Client: The target is a bacterial RNA 2',3'-cyclic phosphodiesterase: MARIFIALTPKPELNKIISDLKNDQGKLLYKNAKVNWSRNNQHHITLNFIGSMEPEQKEEMFNDLNQRPPFKNLPIEISNLSYFPNENGQVLVANISLTPRLQTLFNEIEVTVAKIGFGMALKTFRPHITLARFKDKSRPFSELIELDDSISSTMDSLDIYESSFESGKTLHSLIKSYNFE

The starting design is a 94-residue minibinder: MVRESKPFNTIVLDNGKFEVEQREYVVVGKKKTYFLVVKVNGRLLFAGKYDTLEELEEVRELIIKLFESGSDDFEEELLELARKYGQVREDDDD

Co-folded model of the target and the binder:
């Protein structure tokens, strides 16, 4: 059964900047680490990972989201790179500044998912874009990397993806999109 | 087939830092259910779905009593109530 997640998707210009950041880190990491880099066409900020959904649950979610007033255009900012969830984590991420508007969007998505019958995540919301996953403890650095200048962009839609595994690769299929205003 | 989820009773305390929202969830052809949502400084720390308003009100009163107790551990204790009386799941996405 395919896995469903709700996310924000970088615009092409932000996606290029993220790809360049990964390339720069890859030069540092490539030679000595077992690294699974995210695909450049799969960068996203996860708001809610739902997992398996029955068709009627998907329809219920889509109907609920269709009836909502549109969310406003959402500014975002990348300030640093780090390991996730902490310095001992195996995921390299680009951290997104948590603003009240982003927190509000996260909250409303949590409520929508809970109404359908899934539970609330107990974790503090830490918005991020996954850059790489390490298979073991061979990763080459443990420090927060501050960016010389923060990277600003906007998100234009709320996107619902279906994640599947095919021919040794993870695929993300966009199944629904709700434009921001 | 019209669905509706609106706040019908909202309690705001501590200059807006503590919000308790009550929502109806209505799906055509199904029984009405009730949602209790609690935000602290804009962060969602509790959500629960209940079959009756009475069940919701019982949990709401526990949460308000906890807030009024002035506990230094309010948020941690609220998350414990969410595990006991709310809806909680593990998040396995990274």
């Amino acid at each position: 059964m395919a896995r469903i997640f709700i996310a924000l998707t970088p615009k092409p210009e932000l996606n290029k900047i993220i790809s360049d950041l990964k390339n720069d880190q890859g030069k540092l990491l490539y030679k000595n680490a077992k690294v699974n880099w995210s695909r450049n066409n799969q960068h996203h900020i996860t708001l809610n990972f739902i997992g398996s959904m029955e068709p009627e649950q998907k329809e219920e979610m889509f109907n609920d989201l269709n009836q909502r007033p549109p969310f406003k255009n959402l500014p975002i900012e990348i300030s640093n790179l780090s390991y996730f969830p902490n310095e001992n984590g195996q995921v390299l991420v680009a951290n997104i500044s948590l603003t009240p508007r982003l927190q509000t969007l996260f909250n409303e998505i949590e409520v929508t998912v809970a109404k359908i019958g899934f539970g609330m995540a107990l974790k503090t919301f830490r918005p991020h874009i996954t850059l790489a996953r390490f298979k073991d403890k061979s990763r080459p650095f443990s420090e927060l990397i501050e960016l010389d200048d923060s990277i600003s962009s906007t998100m234009d839609s709320l996107d619902i993806y279906e994640s599947s595994f095919e021919s040794g690769k993870t695929l993300h299929s966009l199944i629904k999109s709700y434009n921001f205003e | 087939m019209v669905r509706e989820s609106k706040p019908f009773n909202t309690i705001v305390l501590d200059n807006g830092k503590f919000e308790v929202e009550q929502r109806e969830y209505v799906v055509v052809g199904k029984k009405k259910t009730y949602f209790l949502v609690v935000k602290v400084n804009g962060r969602l720390l509790f959500a629960g779905k209940y079959d009756t308003l009475e069940e919701l009100e019982e949990v709401r009163e526990l949460i308000i009593k906890l807030f009024e107790s002035g506990s230094d551990d309010f948020e941690e204790e609220l998350l414990e109530l969410a595990r006991k009386y709310g809806q909680v799941r593990e998040d396995d996405d990274d």

Where do they meet?

Consultant: The binder's sheet lies against a target helix, from N107 to K115. A loop near the binder's C-terminus follows the target's F118–L122 loop, with binder Q87 and R89 both making backbone hydrogen bonds to target M120. Every structure and outcome here is a computational prediction, not an assay result. Each step is built on, and compared with, the best design so far, called the reference.

Client: Would R83→V strengthen the binder's grip?

Consultant: No, predicted binding stays roughly where it is, so R83 remains. This helix residue rests against target L122, which valine only grazes. That contact seems to contribute little.

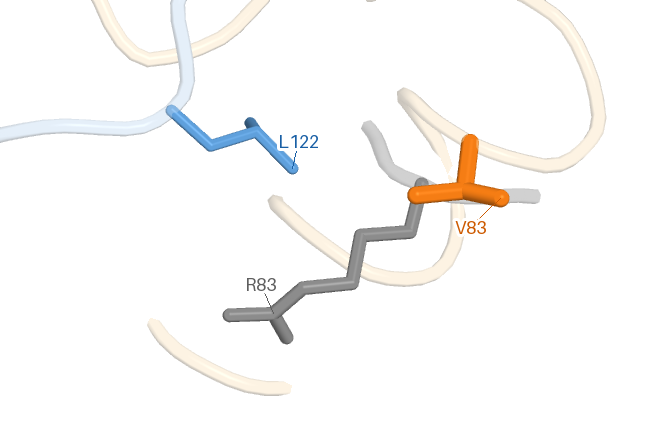
R83→V beside target L122, with the old side chain gray, the new one orange and target residues blue. These views use one predicted model apiece and draw its polar contacts as dashes; the discussion ignores those that don't recur across predictions.

Client: Would you keep the R89→F variant or drop it?

Consultant: Drop it; predicted binding suffers badly. Binder R89 hydrogen-bonds to target N48 and the backbones of F49 and G119, and forms a salt bridge with E110. The variant cannot be placed reliably, plausibly because a phenyl ring supplies none of those polar links.

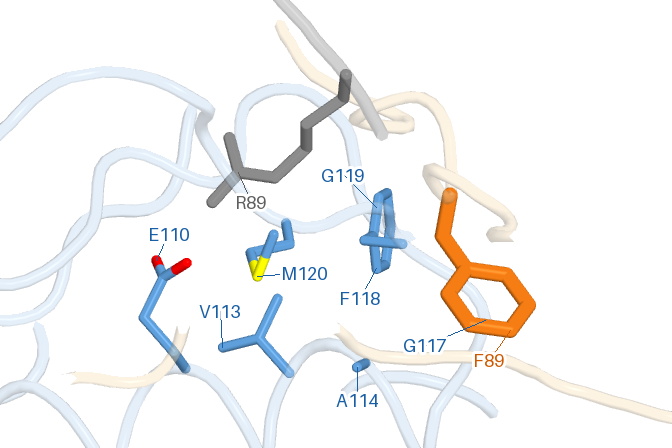
R89→F laid onto the earlier pose, near target E110, F118, G119 and M120.

Client: Is K39→I harmful or helpful?

Consultant: Very helpful, the predictions suggest, and it becomes the reference. This binder strand position gives up a salt bridge with target E108 and gains no stable contact, while binder L44 loses target N107. Isoleucine generally suits strands, but the contacts don't explain the gain.

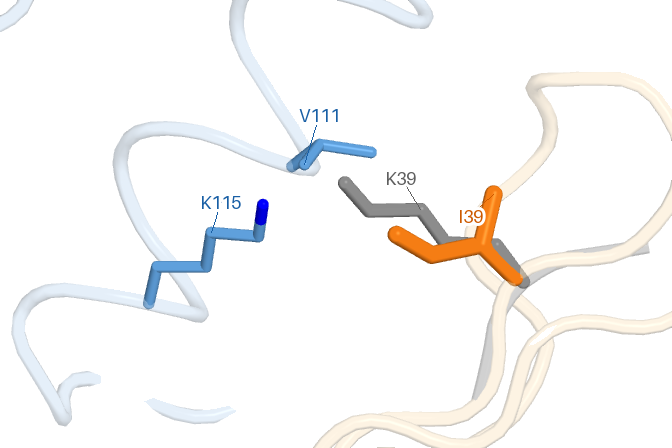
K39→I near target V111 and K115, with the old binder laid onto the new pose.

Client: How does E21→K + R43→T + A47→E + R83→K bind compared with the reference?

Consultant: Far more weakly, as modelled, so it is discarded. No dependable pose emerges. In the reference, binder A47 sits against target M120, while the other three positions make little or no contact. Putting glutamate against that hydrophobic side chain may be costly, but this step doesn't isolate it.

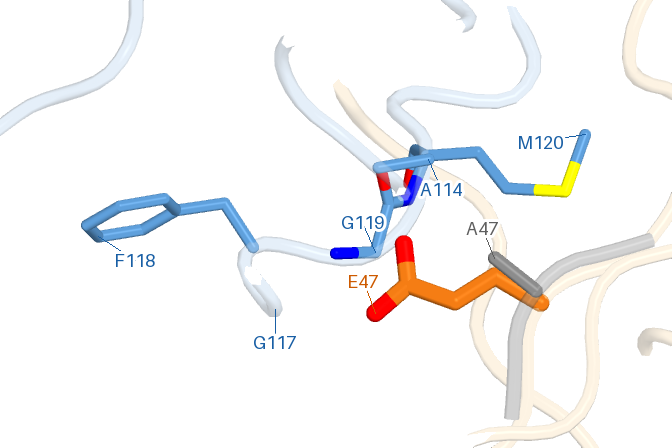
A47→E laid onto the earlier pose, near target A114, G119 and M120.

Client: So if I introduce D91→M, does binding go down?

Consultant: Yes, it is predicted to drop, and D91 stays. The aspartate in the binder's tail only brushes target K123, whereas methionine lies against target N48, F49 and A121. The added packing leaves the loss unexplained; more contact need not mean a better design.

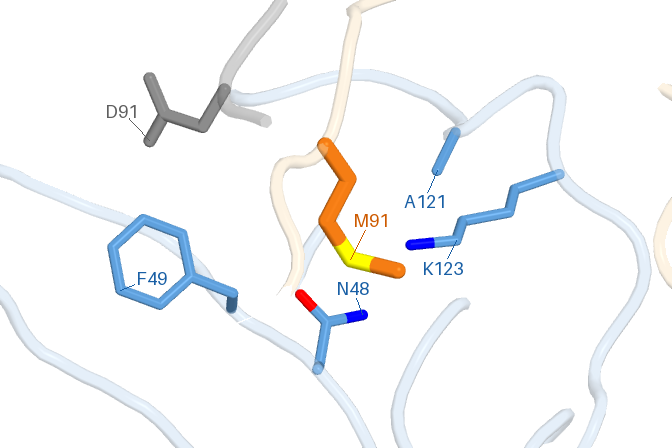
D91→M near target N48, F49, A121 and K123, with the old binder laid onto the new pose.

Client: Would L44→Y strengthen the grip?

Consultant: No, it greatly weakens the predicted grip, so L44 stays. This strand leucine nestles among target E110, V111 and M120. With tyrosine there is no trustworthy pose, suggesting that the space cannot take a larger ring with a polar tip.

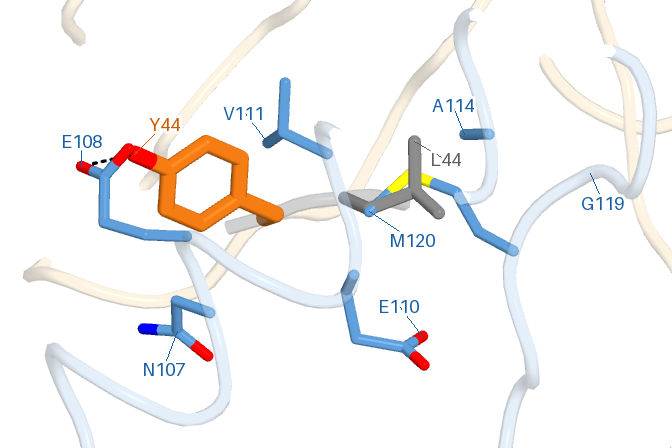
L44→Y among target N107, E110, V111, A114 and M120.

Client: Would you keep Q87→N or drop it?

Consultant: Either way; computed binding doesn't shift, and the reference keeps Q87. Both residues make the backbone hydrogen bond to target M120, which may be why shortening the side chain is tolerated. Binder S5 also picks up target Q67, without evident benefit.

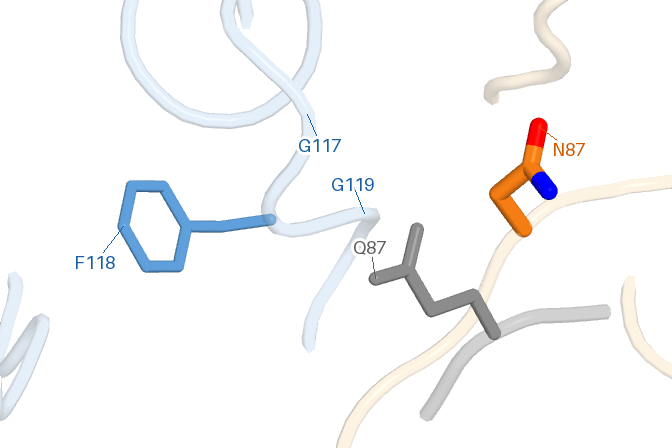
Q87→N beside target G117, F118 and G119.

Client: Is L45→I harmful or helpful?

Consultant: Harmful, going by the prediction, so L45 remains. Leucine on this binder strand skims target M120, and isoleucine skims both M120 and L122. Binder D91 gains a salt bridge with target K123. None of this accounts for the decline.

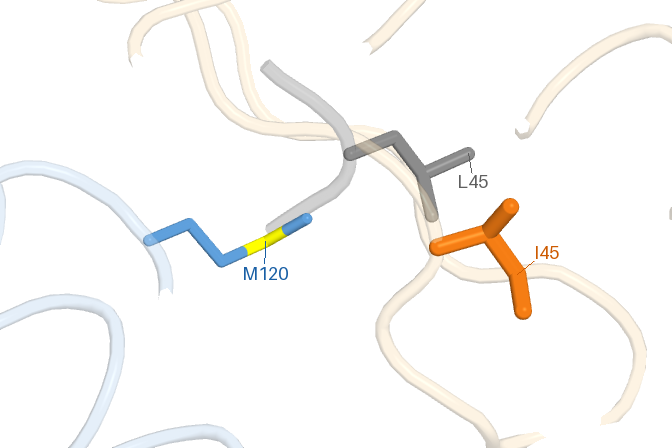
L45→I beside target M120.

Client: Describe how M1→N + V88→W + R89→L + D93→E binds compared with the reference.

Consultant: It is expected to bind much more weakly, and is set aside. Binder positions 1 and 93 have no stable contact before or after. Tryptophan at 88 loses valine's packing against target L122. Leucine at 89 lies along target G119–A121 but lacks arginine's hydrogen bond to N48, and binder positions 87 and 89 both lose their backbone bonds to target M120. Disrupted loop pairing is a likely cause, though no single mutation can be blamed.

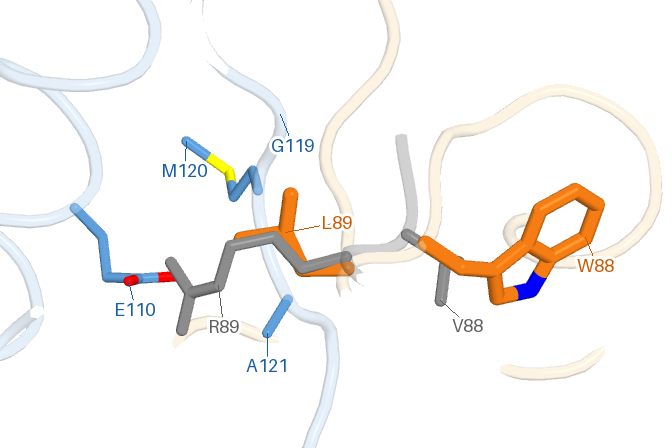
R89→L + V88→W near target E110 and G119–A121, with the old binder laid onto the new pose.

Client: If I introduce R43→N, does binding go down?

Consultant: Yes, modelled binding falls, so R43 stays. This strand arginine only grazes target N107; asparagine grazes both Q103 and N107, and binder V27 gains contact with target K115. Such marginal changes offer no clear reason.

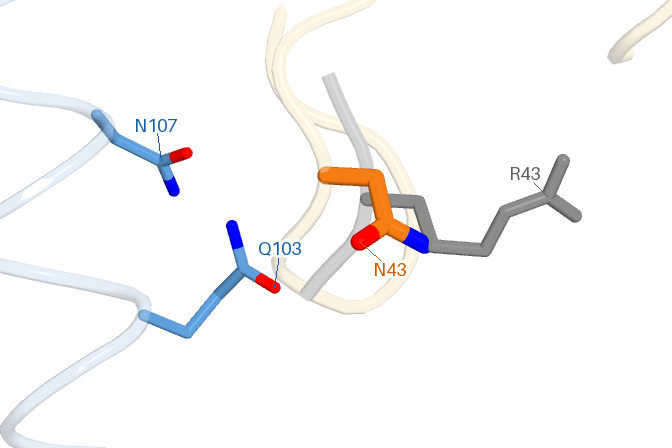
R43→N near target Q103 and N107, with the old binder laid onto the new pose.

Client: Would F35→Q + V37→L + F46→D + V88→I strengthen the grip?

Consultant: No, the predicted grip is far weaker, with no reliable placement, and the reference stands. There, binder F35 and V37 lack stable contacts, F46 brushes target M120 and V88 rests on target L122. Replacing two strand aromatics with polar residues might unsettle the sheet, but the mutations' effects can't be separated.

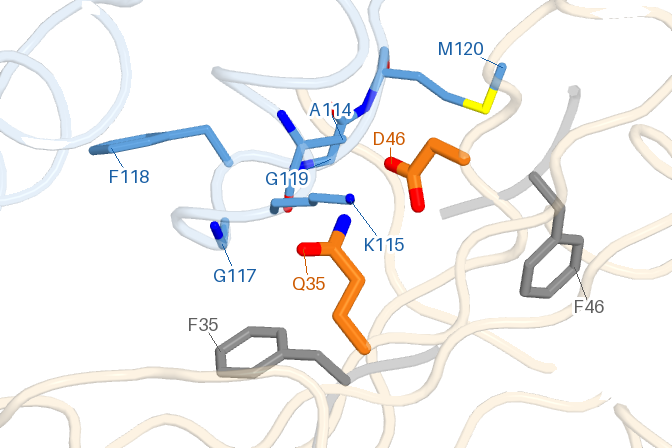
F35→Q + F46→D laid onto the earlier pose, near target K115, G117 and M120.

Client: Would you keep F35→H or drop it?

Consultant: Keep it; predicted binding improves, and it joins K39→I in the reference. Where phenylalanine has no lasting contact, histidine settles against target G117. Binder S5 gains a hydrogen bond to target E60, binder Y25 gains one to the backbone of target I116, and binder R23 meets target K115. A smaller, more polar ring may let the sheet sit better at the end of the target helix.

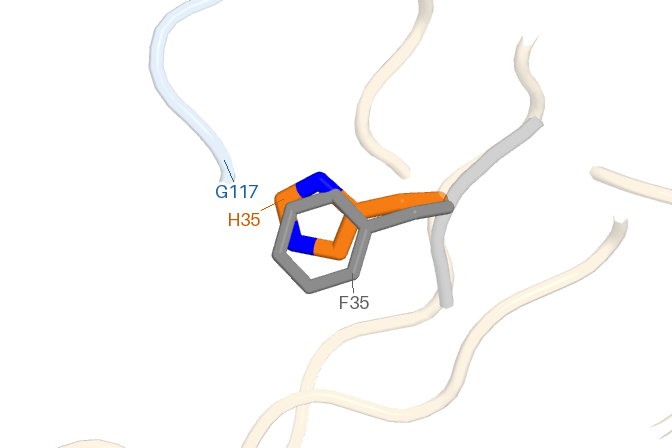
F35→H beside target G117.

Client: Is E4→N + E21→K + R23→Y + D92→V harmful or helpful?

Consultant: Helpful, according to the prediction, and all four enter the reference. Binder N4 now touches target E60, Y23 takes over arginine's packing against target K115, and V92 rests on target F49, which aspartate only brushes. Binder H35 adds a hydrogen bond to the backbone of target K115. Losses include binder E21's salt bridge to that lysine and the hydrogen bonds just gained by binder S5 and Y25. Removing an acid near target E60 and offering F49 a hydrophobic partner both make chemical sense, but the credit belongs to the set.

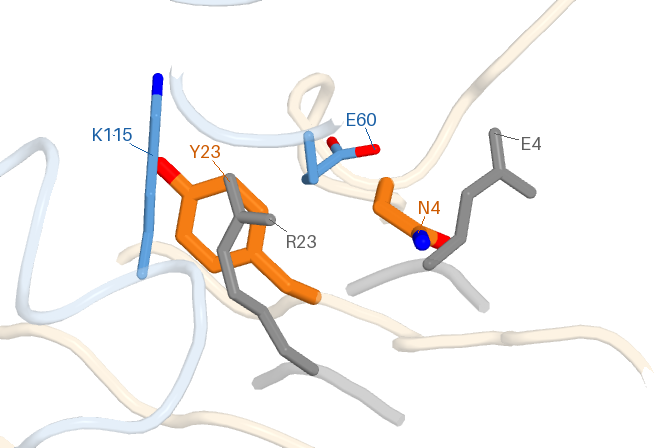
R23→Y + E4→N with target E60 and K115.

Client: How does R83→Q compare with the reference?

Consultant: It is predicted to bind about as the reference does, so R83 stays. Glutamine leans on target L122 just as arginine does. Together with the valine result, this suggests the charge there is dispensable.

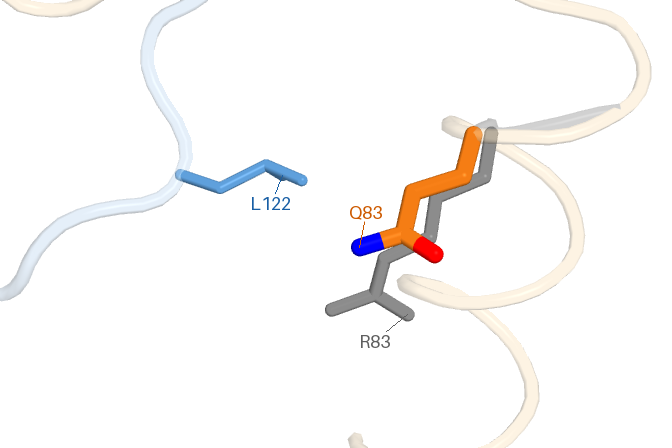
R83→Q beside target L122.

Client: So if I introduce L44→A + K49→L + Q87→M + V88→L, does binding go down?

Consultant: Yes, computed binding drops sharply, and none is carried forward. Alanine at 44 keeps target M120 and meets V111, but loses E110 and A114. Methionine at 87 retains the backbone bond to target M120, but not glutamine's hydrogen bonds to the G117 and G119 backbones. Binder L88 still reaches target L122, while binder position 49 loses a faint touch on target G117. Lost packing at 44 and polar bonds at 87 are plausible causes, neither isolated here.

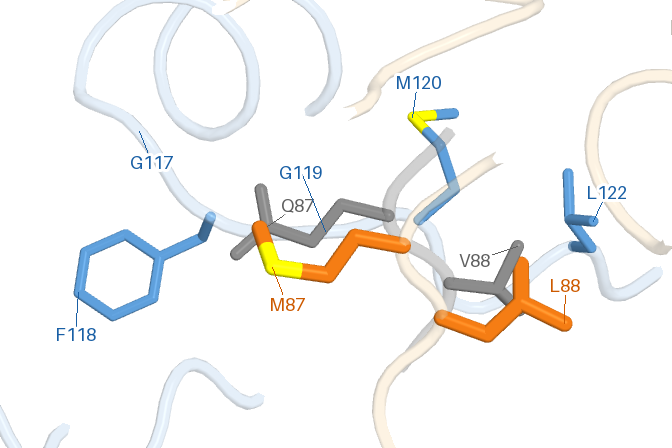
Q87→M + V88→L along target G117–M120 and L122.

Client: Which design is best overall?

Consultant: The one carrying E4→N + E21→K + R23→Y + F35→H + K39→I + D92→V. It is predicted to bind far better than the start, with a confidently modelled interface: MVRNSKPFNTIVLDNGKFEVKQYEYVVVGKKKTYHLVVIVNGRLLFAGKYDTLEELEEVRELIIKLFESGSDDFEEELLELARKYGQVREDVDD

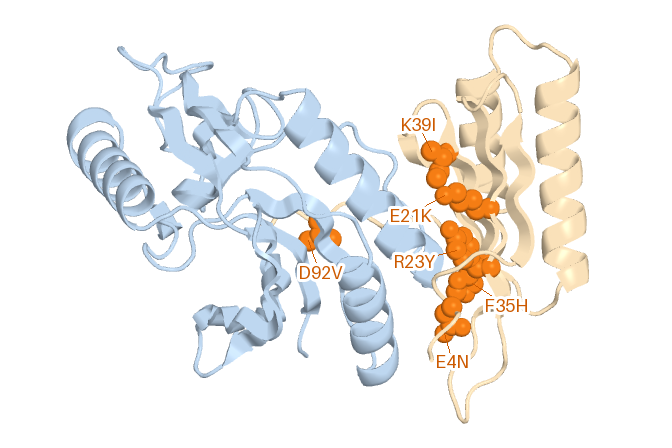
The whole final complex, with the target pale blue, the binder pale orange and side chains that differ from the start as orange spheres.

Client: So what does this target want from a binder?

Consultant: The predictions favor a binder loop that pairs with the backbone of target M120 through positions 87 and 89. Arginine at 89 adds hydrogen bonds to target N48 and nearby backbone, and an amide suits 87. Valines at 88 and 92 cover target L122 and F49, though neither is examined alone.

On the binder's sheet, they favor leucine at 44 and a small residue like alanine at 47 against target M120, and histidine at 35 by target K115–G117. Isoleucine is strongly preferred to lysine at 39, and in the best design it lies against target V111. Binder Y23 and V37 pack against target K115, while position 83 is permissive.

They argue against phenylalanine at binder position 89, tyrosine at 44, and the mutations R43→N, L45→I and D91→M, even though those last three start with little contact. Leucine at 89, alanine at 44 and acids at 46 or 47 also look best avoided, but that evidence comes only from combined mutations.